Side-chain chemistry at a nanobody interface with the helicase PcrA

A surface that mixes oily and charged groups sets a binder two tasks: to cover the nonpolar side chains, and to replace the hydrogen bonds that polar groups lose when water is displaced. This site on the ATP-dependent DNA helicase PcrA, from Bacillota, is such a surface, with methionine and isoleucine lying among acidic residues on strands and loops. The structures and outcomes described here come from computational predictions assessed at the binding interface, not from experiments.

Target sequence: MTTGFSGTVARPTHPKTAVSAAAKPAAGKPMLQLSAGDQVNHKTFGDGMVISVTPMGGDALIEVAFEQVGTKKLMLKTAGVHMTKK

Starting nanobody: QVQLQESGGGLVQAGGSLRLSCAASAALSDIDFVGWYRQAPGKERAAAAAARSGGWIYAADSVKGRFTISRDNAKNTVYLQMNSLKPEDTAVYYCAARLRSTRIILYWGQGTQVTVSS

In silico complex, binder last:
Amino acid sequence: MTTGFSGTVARPTHPKTAVSAAAKPAAGKPMLQLSAGDQVNHKTFGDGMVISVTPMGGDALIEVAFEQVGTKKLMLKTAGVHMTKK
Amino acid sequence: QVQLQESGGGLVQAGGSLRLSCAASAALSDIDFVGWYRQAPGKERAAAAAARSGGWIYAADSVKGRFTISRDNAKNTVYLQMNSLKPEDTAVYYCAARLRSTRIILYWGQGTQVTVSS
Repeated sequence: MTTGFSGTVARPTHPKTAVSAAAKPAAGKPMLQLSAGDQVNHKTFGDGMVISVTPMGGDALIEVAFEQVGTKKLMLKTAGVHMTKK
Repeated sequence: QVQLQESGGGLVQAGGSLRLSCAASAALSDIDFVGWYRQAPGKERAAAAAARSGGWIYAADSVKGRFTISRDNAKNTVYLQMNSLKPEDTAVYYCAARLRSTRIILYWGQGTQVTVSS
């Protein structure tokens, strides 16, 4: 009944330190590292394939071909919050 | 490390066809992504067509239905068949590929010129 605070982001367990649920860090930080050819999933756009990655000072412009919505140009820091790499 | 060499470029009239080849120094079974990119004069390099192992195929809207990517594993060669060519397709075309084992590195060929005259 007391398993309800899996907040960090996930599973902690009992004092705040008792559950080591690995909270998923915010996407894009520090590590959504994408290369051309990667498969990704976007919460809104669904599955896609990375077509290009262009570094832009601390961020990157990525082009992703999504199956359902076509190709989008996205800034990685912002979009990566909603994406996972498959 | 992979070396890629494009060939098959040249001068062709609008409406014509051309087949580009990209010979790879690694077996194509070791390559999990291949792409054809092009750079027209005064423009940034842009993807024209690409494919993943497993069958996902991409083509830019400007070439969809006209360009087809394919491969011949026995010859370690990837192809770009270009049909119904237009002057706007004039560019240097580059083959790029990555190894399944080293996915953060995209290897590039040196490019082949395609010129479409009206």

Numbering is sequential along each chain and follows no antibody scheme. Substitutions are always in the binder, and each trial is made on the running best, initially the starting design. There, the binder's Phe33, Trp56 and Tyr58 lie against the target, its Arg52 and Arg98 hydrogen-bond to target backbone, and its framework Tyr37 bonds to the backbone of target Ile51.

Trial 1. With Arg52→Tyr in CDR2 and Arg98→Lys in CDR3, predicted affinity falls sharply. Tyr52 still rests on target Gln39 and Met49, and Lys98 keeps the salt bridge to target Asp38 and the hydrogen bond to the backbone of target Ala36. Both positions, however, lose their bonds to the backbone of target Gly37. Arginine's broad, multi-donor tip may suit this exposed backbone, though neither substitution is tested alone.

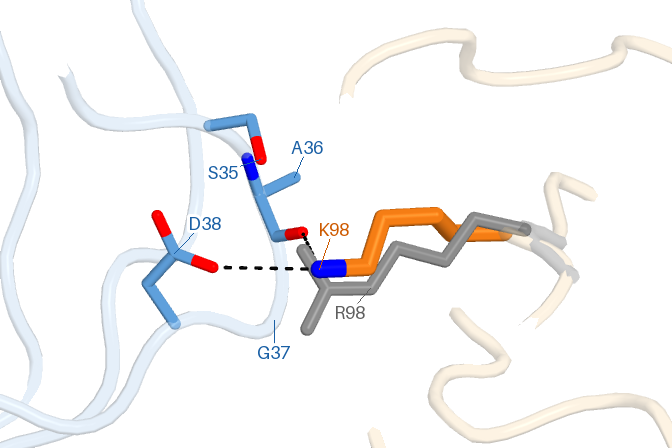
Arg98→Lys beside target Ala36, Gly37 and Asp38, with the old side chain in gray, the new one in orange and target residues in blue. The close-ups each come from a single predicted structure, whose polar contacts are dashed; the discussion ignores those that don't recur across predictions.

Trial 2. Phe33→Glu in CDR1 and Tyr58→Arg in CDR2 give a much poorer predicted binder. Phe33 covers target Ala36, Gly37 and Met49, while Tyr58 covers target Ile51 and Ala65. With charges replacing both rings, no reliable binding arrangement emerges, so the new contacts are unknown.

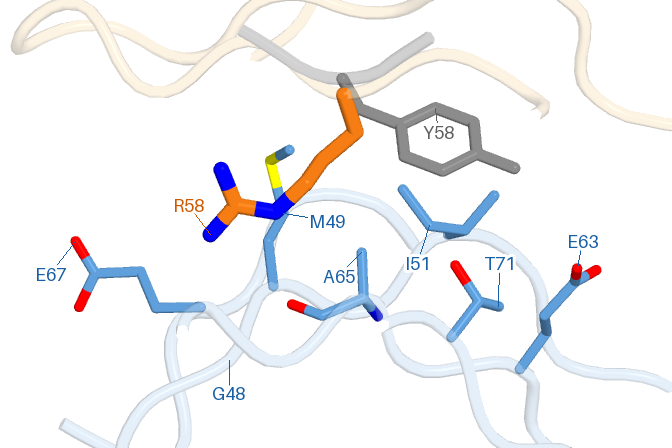
Tyr58→Arg, overlaid on the earlier pose, near target Met49, Ile51 and Ala65.

Trial 3. The combination of Phe33→Ile, Tyr58→Ser and Leu106→Tyr is predicted to be strongly deleterious. The same two rings give way to smaller side chains, and a ring is added in CDR3, where Leu106 only grazes target Ala36. The variant cannot be placed with confidence; reduced nonpolar cover is one possible cause.

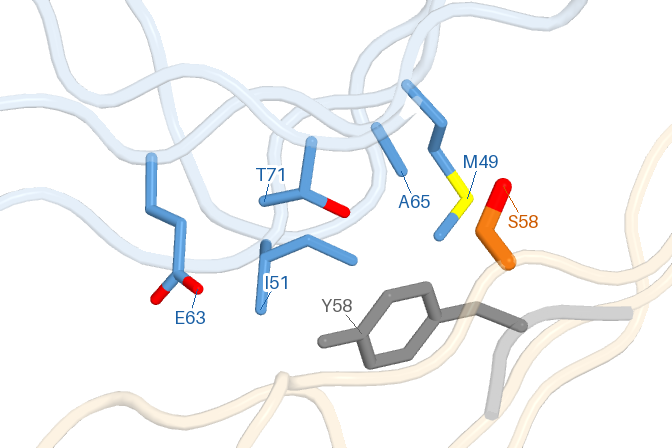
Tyr58→Ser near target Met49, Ile51 and Ala65.

Trial 4. Arg52→Ser with Arg98→Ile ranks far worse. Both arginines bond to the backbone of target Gly37, and Arg98 also pairs with target Asp38. Serine is short and isoleucine has no side-chain donor, which may explain why the model finds no convincing pose.

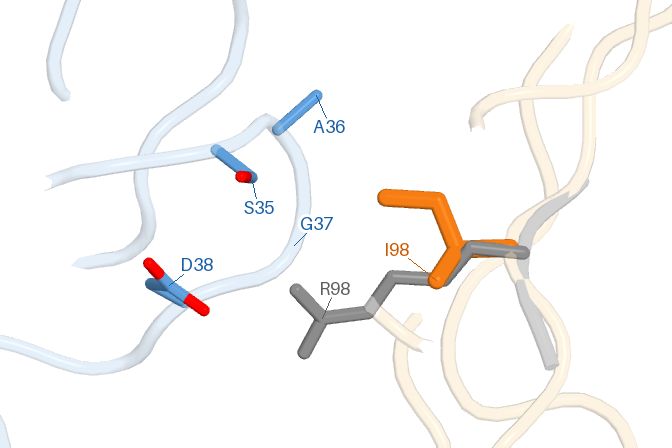
Arg98→Ile, overlaid on the earlier pose, near target Ala36, Gly37 and Asp38.

Trial 5. Together, Phe33→Glu, Arg52→Asn and Tyr58→Arg are predicted to improve binding, and the variant becomes the running best. The nanobody sits differently. Glu33 trades the ring's packing for a hydrogen bond to target Gln39, Arg58 lies on target Met49 and Ala65, and Asn52 has no lasting target contact. Only Arg52→Asn separates this variant from trial 2, so it makes the difference in this background. Perhaps removing the long arginine, which lay on target Gln39 and Met49, opens those residues to new partners.

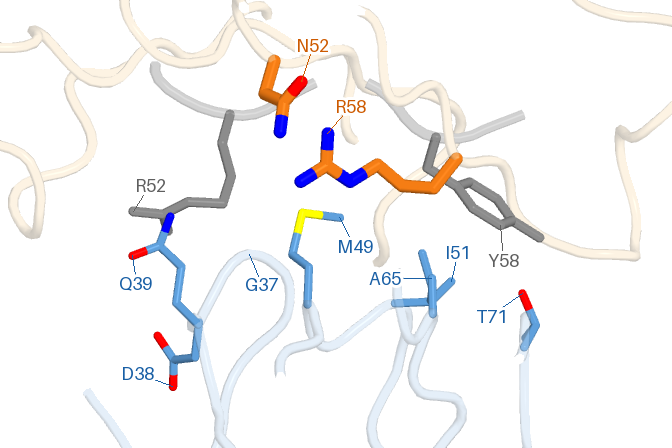
Tyr58→Arg and Arg52→Asn with target Gly37, Gln39, Met49, Ile51 and Ala65.

Trial 6. Ala50→Val and Arg58→Glu, both in CDR2, lower predicted affinity steeply. Both original residues touch target Met49, and the variant's placement is too uncertain to show new contacts. Valine may crowd that methionine, while glutamate shortens the reach of position 58 and brings negative charge to an acidic surface.

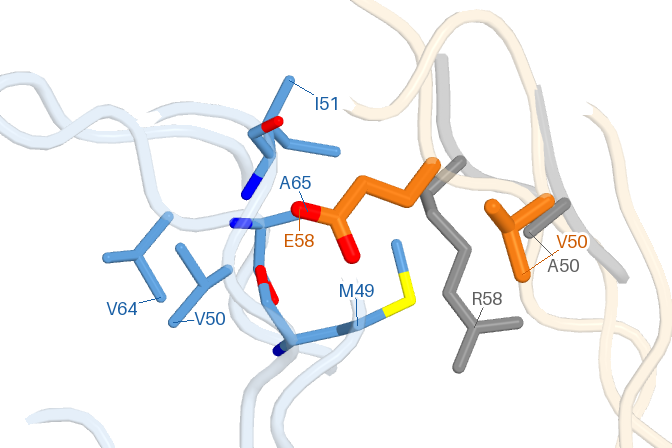
Arg58→Glu and Ala50→Val, overlaid on the earlier pose, near target Met49, Ile51 and Ala65.

Trial 7. Ala50→Leu plus Arg58→Asn is predicted to impair binding severely. Leu50 still touches target Met49. Asn58 leaves that methionine, keeps target Ala65 and gains a hydrogen bond to target Thr71. The pose shifts, and the binder's Trp56 loses its packing on target Gly48 and Phe66, a cost the new bond apparently cannot repay.

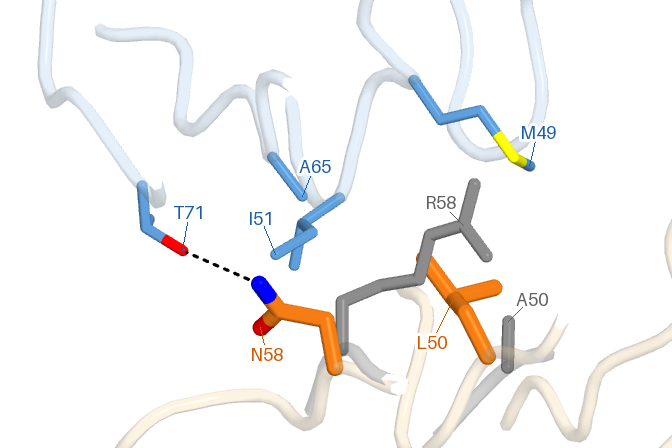
Arg58→Asn and Ala50→Leu with target Met49, Ala65 and Thr71.

Trial 8. The variant carrying Arg98→Gln and Leu106→Ile ranks much worse. In the running best, Arg98 bonds to the backbone of target Gly37 and lies along target Gln39, while Leu106 presses on the same glycine. No dependable pose results. Glutamine's shorter reach or isoleucine's branching near the backbone could disturb this close fit.

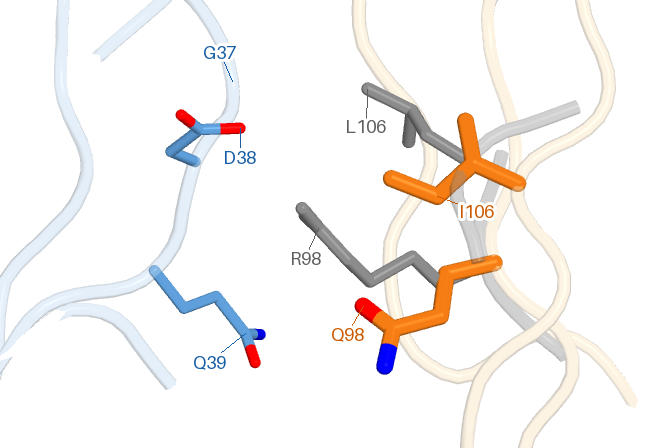
Arg98→Gln and Leu106→Ile, overlaid on the earlier pose, near target Gly37, Asp38 and Gln39.

Trial 9. Predicted affinity drops heavily with Arg58→Gly, Arg103→Leu and Leu106→Arg. Glycine removes the side chain covering target Met49 and Ala65, and a charge replaces the leucine on target Gly37. Arg103, in CDR3, only brushes target Gln39, so the other two substitutions seem likelier causes, but no trustworthy structure is available to check this.

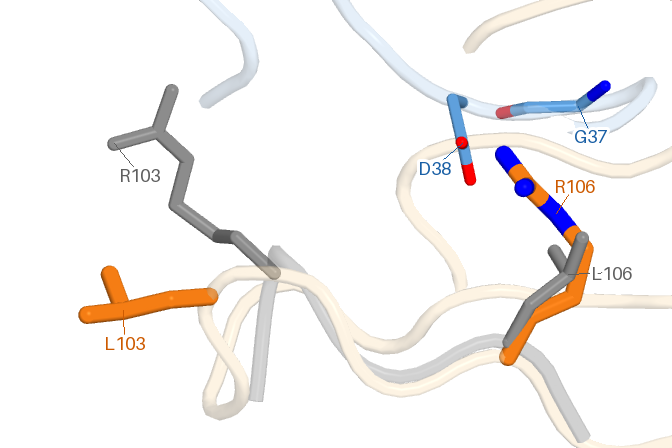
Leu106→Arg and Arg103→Leu, overlaid on the earlier pose, near target Gly37 and Asp38.

Trial 10. Gly54→Asn in CDR2 and Ile104→Pro in CDR3 yield a better predicted binder, which is carried forward as the running best. Gly54 has no steady contact, whereas the amide of Asn54 hydrogen-bonds to target Glu67. Pro104, like the isoleucine, merely skims target Lys86. The new bond is the visible gain, but proline may also stiffen its loop, and the two effects cannot be separated.

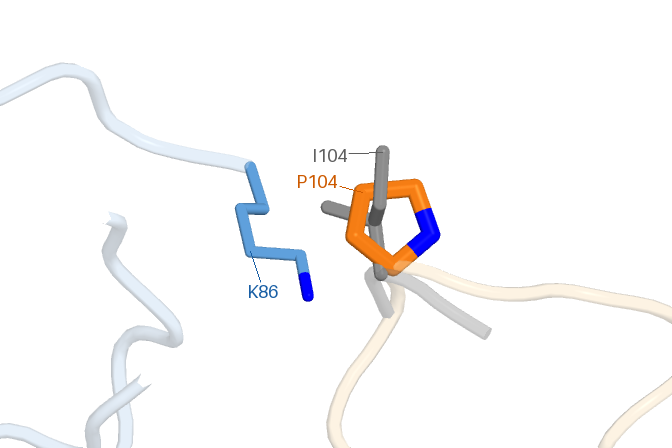
Ile104→Pro beside target Lys86.

Trial 11. Asn54→Lys, Trp56→Ala and Arg98→Gln are jointly predicted to be highly deleterious. They alter the partner of target Glu67, strip away the ring spanning target Gly48, Ala65, Phe66 and Glu67, and shorten the donor to target Gly37. Lysine could in principle pair with the glutamate, but the pose is too uncertain to tell.

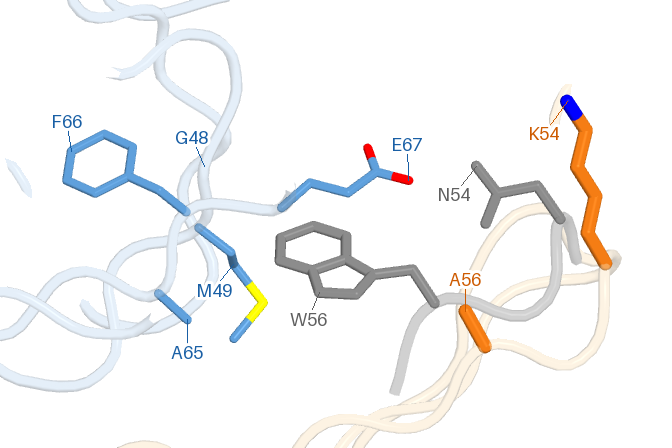
Trp56→Ala and Asn54→Lys, overlaid on the earlier pose, near target Gly48, Ala65, Phe66 and Glu67.

Trial 12. With Ala50→Gln, Arg58→Thr and Leu106→Arg, the design ranks far worse. Gln50 and Arg106 keep their predecessors' packing and add hydrogen bonds to the backbone of target Gly37, and Arg106 forms a salt bridge with target Asp38. Thr58 keeps target Met49 but not Ala65. Meanwhile the pose shifts: the binder's Glu33 and Asn54 lose their hydrogen bonds, and its Trp56 leaves target Ala65. Attractive local contacts appear to come at the expense of the wider fit.

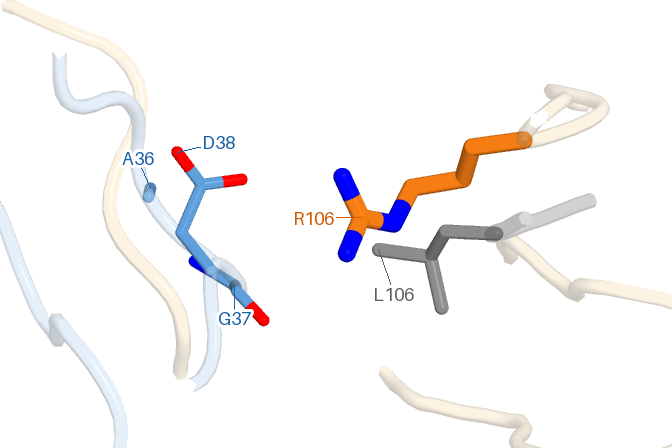
Leu106→Arg beside target Ala36, Gly37 and Asp38.

Trial 13. Glu33→Phe with Pro104→Asn makes a far poorer predicted binder. Phe33 regains its starting contacts with target Ala36, Gly37 and Met49, giving up the hydrogen bond to target Gln39, and the nanobody adopts a different pose. Asn104 grazes target Ser35 in place of Lys86. The ring may favor an orientation that no longer suits the rest of the binder, although losing proline could also contribute.

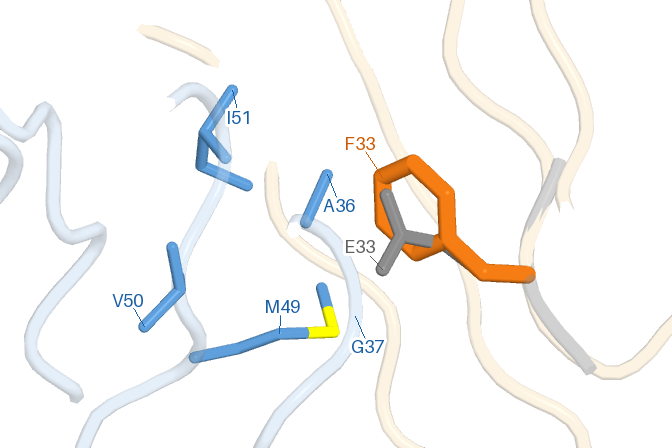
Glu33→Phe with target Ala36, Gly37 and Met49.

Trial 14. Ala50→Leu and Arg103→Ile are predicted to weaken binding greatly. Ala50 touches target Met49, whereas Arg103 has no persistent target contact, and the variant finds no credible pose. As in trials 6, 7 and 12, position 50 grows, which suggests limited room there, although another substitution always accompanies it.

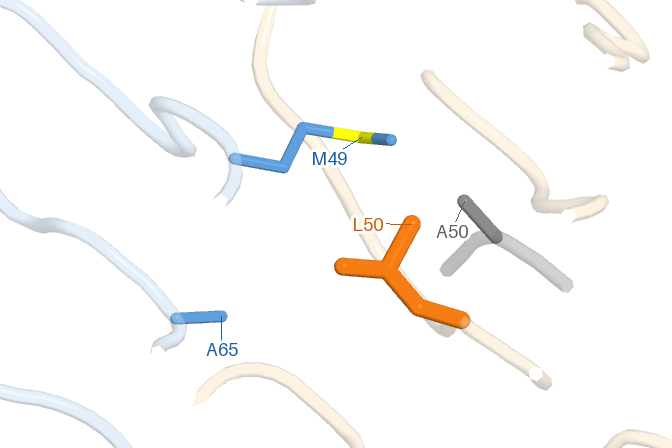
Ala50→Leu near target Met49 and Ala65.

Trial 15. Under Trp56→Phe and Pro104→Ser, predicted affinity falls a long way. Of the tryptophan's partners, target Gly48, Ala65, Phe66 and Glu67, the smaller ring keeps only Glu67. The binder's Arg58 gains a salt bridge to that glutamate, but its Asn54 loses the hydrogen bond, and Ser104 makes no steady contact. Aromatic character alone seems insufficient, and the breadth of the indole probably matters.

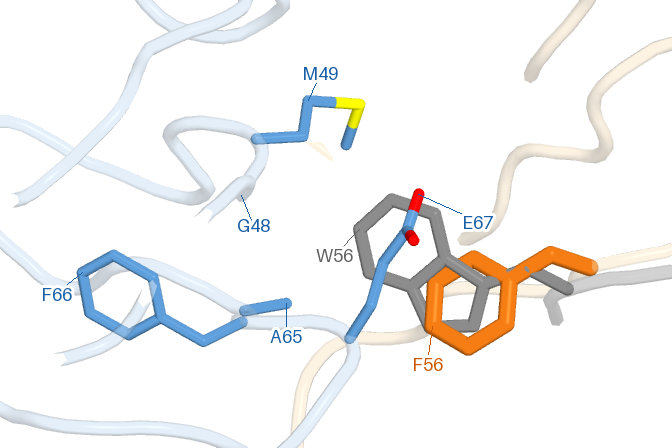
Trp56→Phe with target Gly48, Ala65, Phe66 and Glu67.

Trial 16. Asn54→Lys paired with Trp56→Asp ranks much worse. The amide that bonds to target Glu67 is replaced, and a small acid takes the place of the broad ring beside that same glutamate. Lost packing and charge repulsion are plausible causes, though the modelled placement is too unsure to show either.

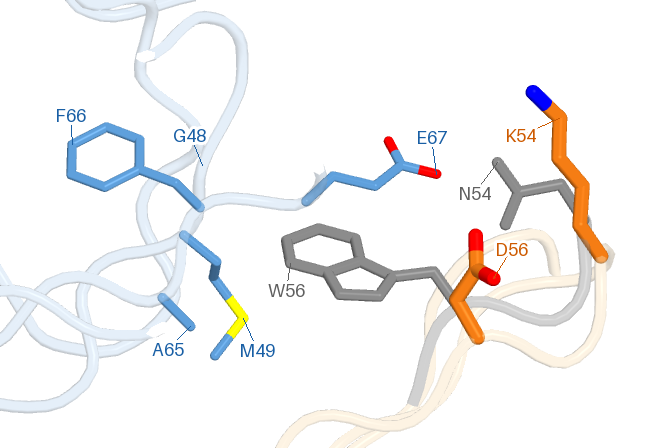
Trp56→Asp and Asn54→Lys, overlaid on the earlier pose, near target Gly48, Ala65, Phe66 and Glu67.

The best design overall comes from trial 10 and carries Phe33→Glu, Arg52→Asn, Gly54→Asn, Tyr58→Arg and Ile104→Pro. It ranks far better than the start, and its interface is predicted with confidence.

Final nanobody: QVQLQESGGGLVQAGGSLRLSCAASAALSDIDEVGWYRQAPGKERAAAAAANSNGWIRAADSVKGRFTISRDNAKNTVYLQMNSLKPEDTAVYYCAARLRSTRPILYWGQGTQVTVSS

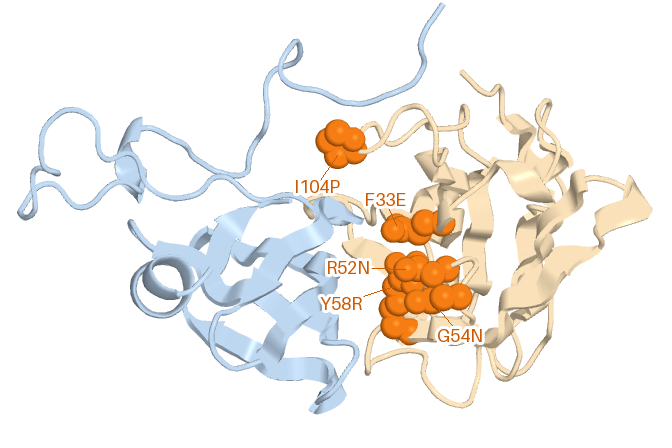
The final complex, with the target in pale blue, the binder in pale orange and side chains that differ from the start as orange spheres.

The predictions favor a binder that covers the patch around target Met49 and Ala65 and hydrogen-bonds to its rim. In the final pose, this means a broad tryptophan at binder position 56, a long arginine at 58 and a small alanine at 50. At the rim, the binder's Glu33 bonds to target Gln39, its Asn54 to target Glu67, and its Arg98 to the backbone of target Gly37, against which its Leu106 packs. A short asparagine is preferred to arginine at binder position 52 when Glu33 and Arg58 are present, while the separate value of Pro104 is unresolved. The framework also takes part, although no trial varies it: binder Tyr37 rests on target Ala36 and Gly37, binder Ala46 touches target Ser52, binder Ala47 pairs backbone to backbone with target Ile51, and binder Asp61 makes a backbone hydrogen bond to target Glu63 despite their like charges.

The predictions disfavor variants that enlarge binder position 50, shrink 56, shorten 58, replace Arg98 or Leu106, or put acids at 56 or 58, and those that gain a polar contact while displacing established ones. Because the substitutions come in groups, these preferences are inferences, and they depend on the pose that the whole binder adopts.